Interviewer: The target is a putative peptidoglycan binding domain-containing protein from Lentzea.

Target sequence: MTDDWGDEGELSRSTFPNSSATGIWQKVLYADGYLTVNDIDCRFGPGTESATIRWQAARGLGDDGRVGPLTFGRADNQLRATSDPEIFRYDGTNHDEYFLRVNGRYELFPGHVAYYRSISSAC

Starting minibinder: RKAQDEFMILKMNAYRAVVARLRELRGGSPEVLREAQAIAARFVSTFDPEKTTLDEMRARTRAFMRSLQ

Designer: The structures and binding effects here are all model predictions, so experiments might show something different.

Interviewer: Is binding preserved with binder mutations R to V at position 1 and R to Q at position 16?

Designer: No, predicted binding falls sharply. Binder R1 forms salt bridges with target D91 and D96, despite the nearby positive R89, while binder R16 pairs with target E86 and rests against L100. The variant has no reliable pose, but losing both positive charges is a plausible cause.

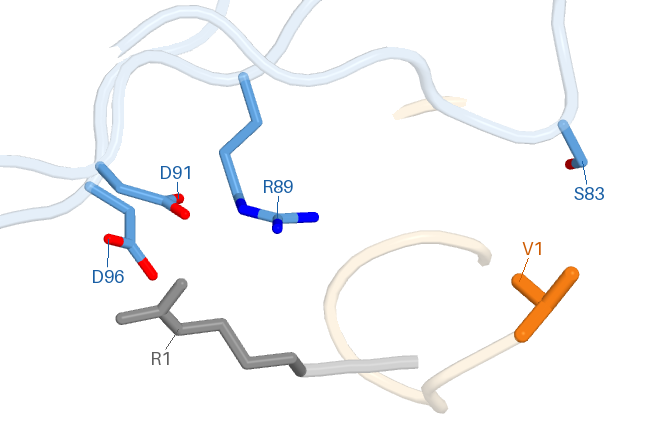
R to V at position 1, old side chain gray and new orange, with target R89, D91 and D96 in blue. Each close-up shows one of several predicted models, with close polar atoms joined by dashes; the description keeps to bonds found in a majority of the models.

Interviewer: Are D to E at position 5 and E to P at position 6 expected to increase affinity?

Designer: No; a large decrease is expected, with no convincing placement. Binder D5 pairs with target R89 and hydrogen-bonds to Y98, and binder E6 hydrogen-bonds to target S83. Glutamate may overshoot, or proline may distort the first helix.

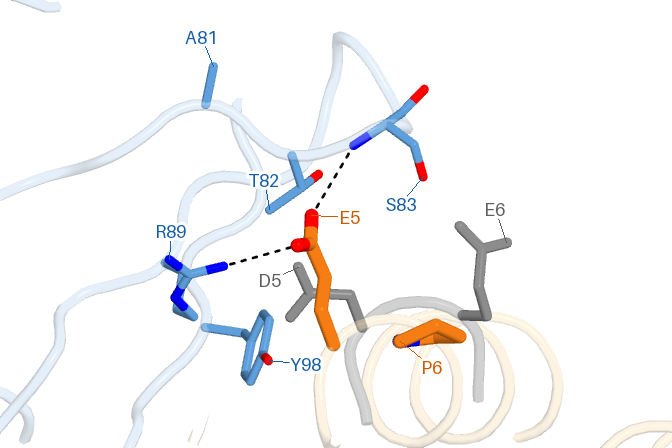
D to E at position 5 and E to P at position 6, with target S83, R89 and Y98.

Interviewer: Rate N to F at position 13 with R to K at position 16.

Designer: Very harmful, the prediction says. Phenylalanine cannot replace the hydrogen bond from binder N13 to target D84, and lysine, though positive, may reach target E86 less well. The pose is uncertain, and either could be responsible.

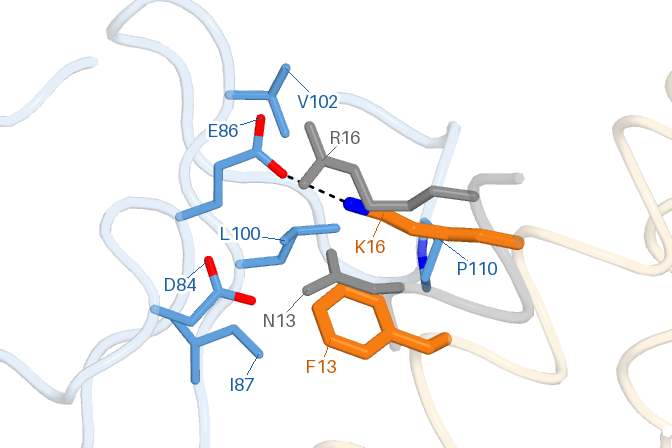
N to F at position 13 and R to K at position 16, with target D84, E86 and L100.

Interviewer: Do D to Y at position 5 and I to K at position 9 make the binder stick better?

Designer: No, modelled binding is far worse, without a settled pose. Tyrosine removes the charge facing target R89. Binder I9 lies against target D84 and I87, and lysine may suit that partly nonpolar spot poorly.

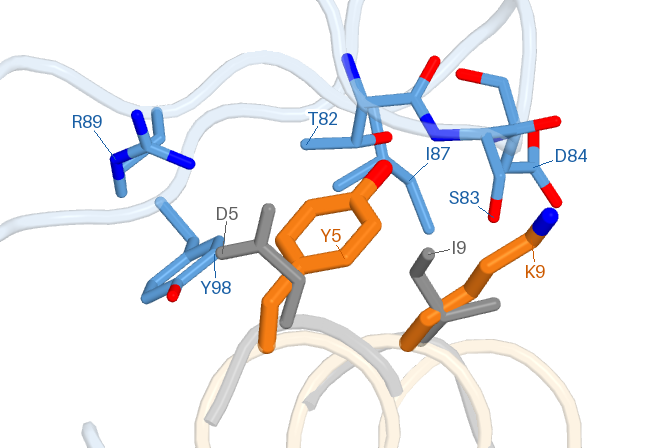
D to Y at position 5 and I to K at position 9, with target D84, I87 and R89.

Interviewer: Gain, loss or no change from K to D at position 11?

Designer: A large predicted loss, with no dependable pose. Binder K11 has no steady target contact, so contacts don't explain it. Reversing the charge might unsettle the binder's own helix.

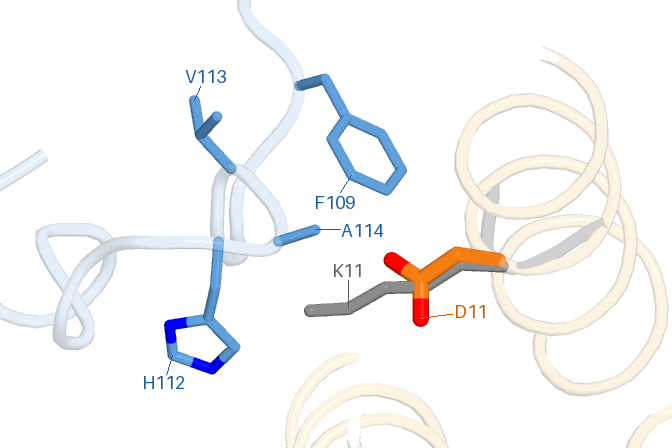
K to D at position 11, with target F109 and H112.

Interviewer: Is Q to T at position 37 worth it?

Designer: Probably, yes. A gain is predicted, and this becomes the incumbent. Binder Q37, on the second helix, has no stable contact, whereas T37 touches target F109 and A122 and hydrogen-bonds to H112. Its methyl and hydroxyl seem suited to this mixed surface. Binder L33 also meets target H112, though binder Q4, E6 and Y15 give up contacts.

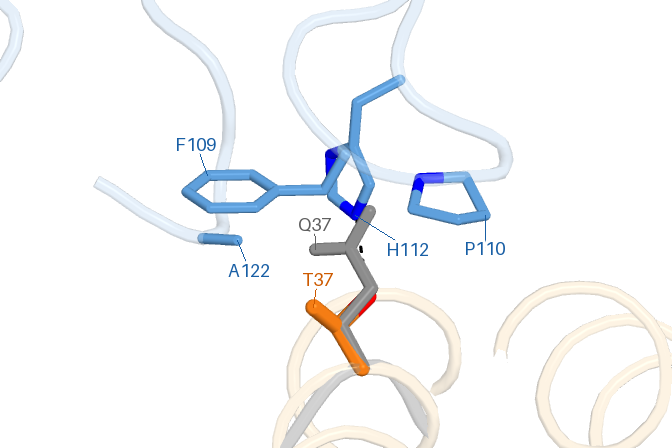
Q to T at position 37, with target F109, H112 and A122.

Interviewer: Is binding preserved with P to L at position 30 and R to Y at position 34?

Designer: Yes, essentially preserved in the prediction, so the incumbent stays. Binder P30's backbone hydrogen bond to target S121 goes, and position 34 trades target S121 for H112. Those S121 contacts appear dispensable.

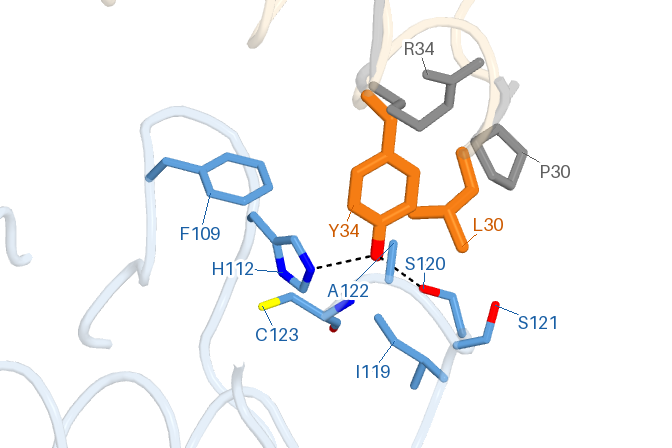
P to L at position 30 and R to Y at position 34, with target H112 and S121.

Interviewer: Should R to N at position 34 increase affinity?

Designer: No; little change is expected, and it isn't kept. Binder R34 leans on target S121, while asparagine hydrogen-bonds to it, apparently an even exchange.

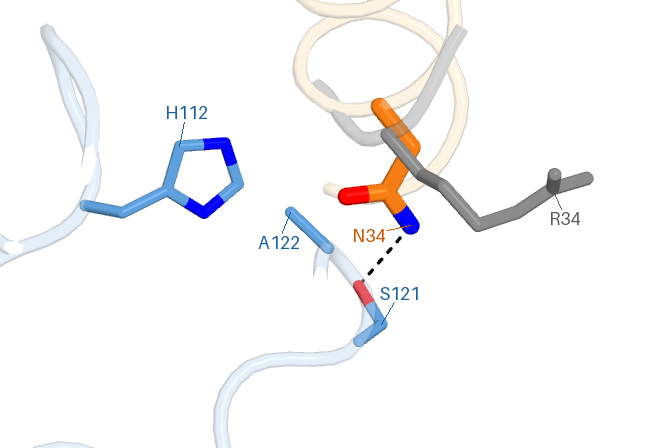
R to N at position 34, with target H112, S121 and A122.

Interviewer: Rate M to D at position 8.

Designer: Strongly harmful to predicted binding, leaving no credible pose. Binder M8 lies against target Y98, and a short, charged aspartate is probably a poor partner for that aromatic ring.

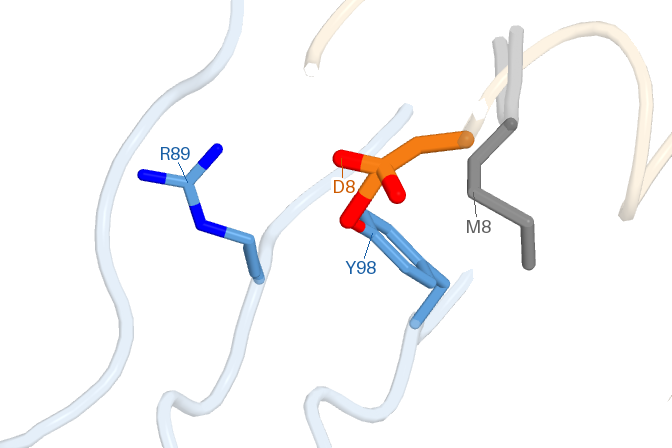
M to D at position 8, with target R89 and Y98.

Interviewer: Do I to T at position 39 and T to Q at position 46 help it stick?

Designer: Yes, computed binding improves, and both join the incumbent. Neither second-helix position steadily touches the target before or after, and binder M12 loses contact with target Y98, so the contacts leave this gain unexplained.

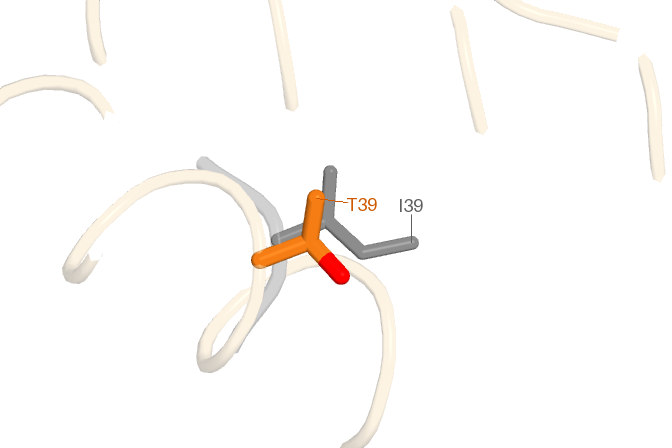
I to T at position 39, with no target residue close enough to draw.

Interviewer: Gain, loss or no change from D to L at position 5 with P to Q at position 30?

Designer: A large predicted loss, with no trustworthy pose. Leucine cannot make binder D5's polar bonds to target R89 and Y98. Position 30, whose backbone bonds to target S121, tolerates an earlier replacement, so I suspect position 5, though no variant isolates it.

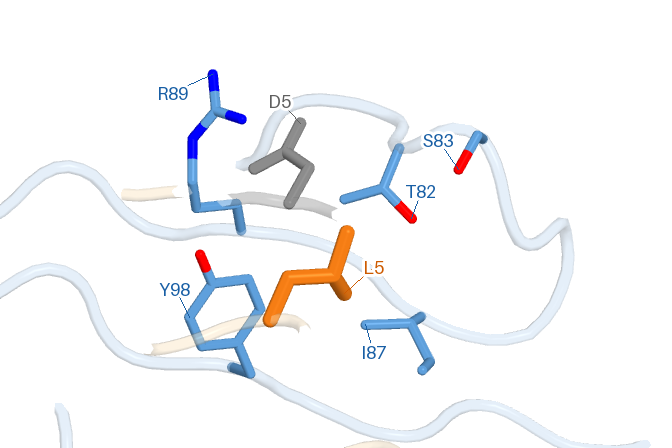
D to L at position 5, with target R89 and Y98.

Interviewer: What about R to F at position 16? Worth it?

Designer: Probably not; binding is predicted to fall steeply, and the pose becomes uncertain. Binder R16 lies along target L100 and P110 while pairing with E86. Phenylalanine offers nonpolar surface but no charge. Since the lysine variant also fares badly, arginine's reach and shape may matter too.

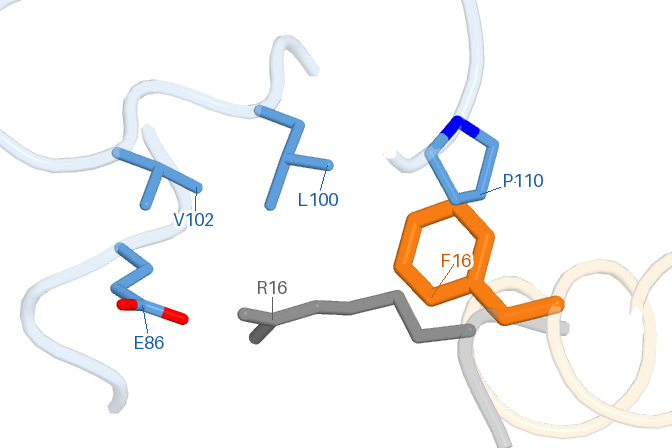
R to F at position 16, with target E86, L100 and P110.

Interviewer: Is binding preserved with M to I at position 12 and Y to A at position 15?

Designer: Preserved and improved, by prediction, so both carry forward. Binder I12 keeps methionine's contacts with target I87 and L100, and A15 touches target F109 where Y15 touches P110. Binder Q4, E6 and T37 gain contacts with target Y98, S83 and H112 respectively, while binder V19, P30 and T37 lose others. Less bulk may let the helices resettle, but neither mutation can be credited alone.

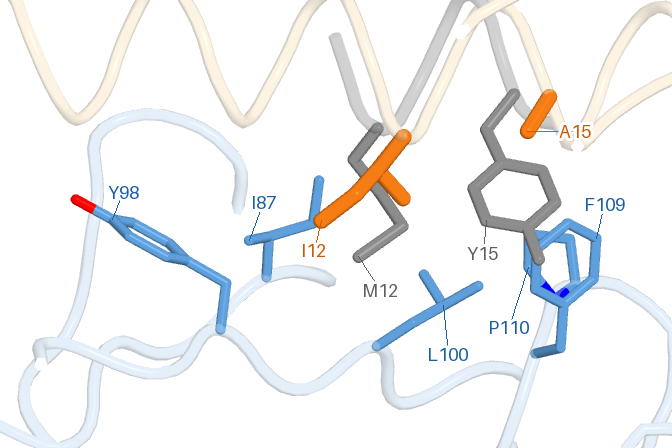
M to I at position 12 and Y to A at position 15, with target I87, L100, F109 and P110.

Interviewer: Are R to Y at position 1 and A to L at position 41 expected to raise affinity?

Designer: No; about the same is expected, and the incumbent stands. Binder Y1 loses arginine's salt bridges, but binder K2 picks up target D91, perhaps compensating. At position 41, either side chain touches target F109.

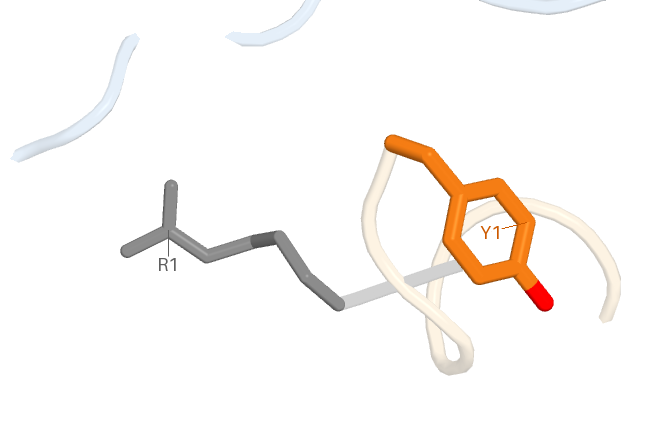
R to Y at position 1, with no target residue near enough to draw.

Interviewer: Rate R to K at position 34 with T to Q at position 37.

Designer: Harmful, according to the prediction. Binder K34 loses target S121. Binder Q37 still touches target F109 but hydrogen-bonds to P110's backbone instead of H112, and binder A15 and L33 lose contacts. That fits threonine's earlier advantage.

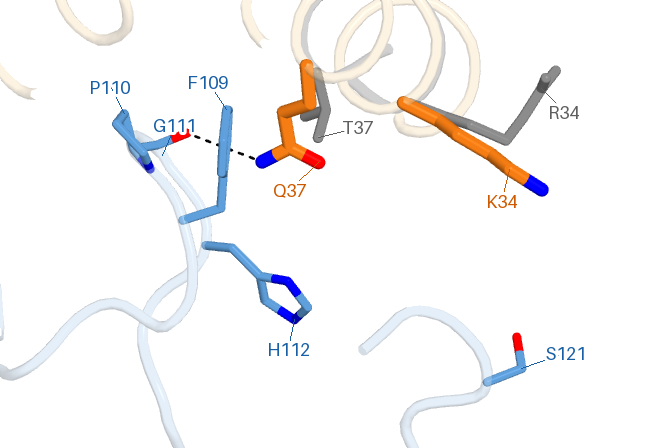
R to K at position 34 and T to Q at position 37, with target F109, P110, H112 and S121.

Interviewer: Does it stick better with E to D at position 6 and R to K at position 34?

Designer: No, modelled binding stays roughly level, and neither is kept. Binder D6 only grazes target S83, where E6 makes a hydrogen bond, and binder K34 retains contact with target S121. Tolerance of lysine here suggests that position 37 accounts for the previous loss.

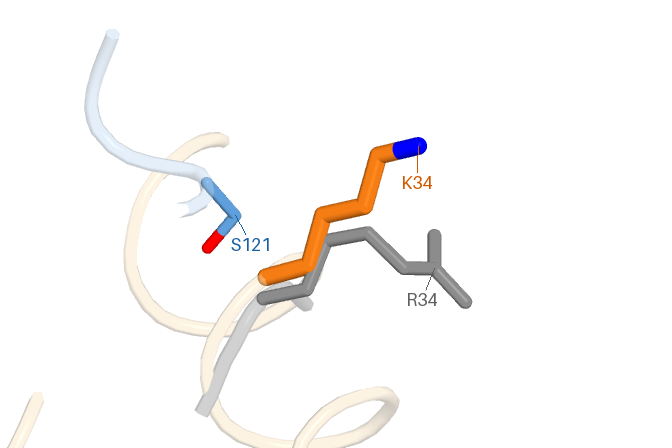
R to K at position 34, with target S121.

Interviewer: Which design is best overall?

Designer: The incumbent, carrying I12, A15, T37, T39 and Q46. It is predicted to bind far better than the start, with a confidently modelled interface.

Final sequence: RKAQDEFMILKINAARAVVARLRELRGGSPEVLREATATAARFVSQFDPEKTTLDEMRARTRAFMRSLQ

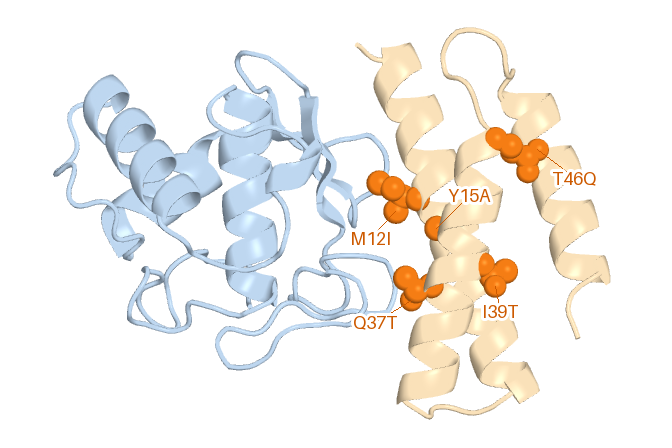
The final complex, target pale blue and binder pale orange, with side chains that differ from the start as orange spheres.

Interviewer: What does this target want from a binder?

Designer: The predictions favor a first helix with nonpolar side chains at positions 8, 9 and 12 against target Y98, I87 and L100. Polar partners surround them: binder D5 for target R89 and Y98, binder N13 for target D84, and binder R16 for target E86. A positive residue near the binder's start seems useful for target D91.

On the second helix, they favor threonine at 37 against target F109 and H112. Binder I12 with A15, and T39 with Q46, are supported only as pairs, while position 34 tolerates variety.

They argue against aspartate at 8 or 11, phenylalanine at 16 and glutamine at 37. Replacing binder D5, or introducing proline at 6, lysine at 9 or phenylalanine at 13, also looks risky, though that evidence comes only from paired mutations.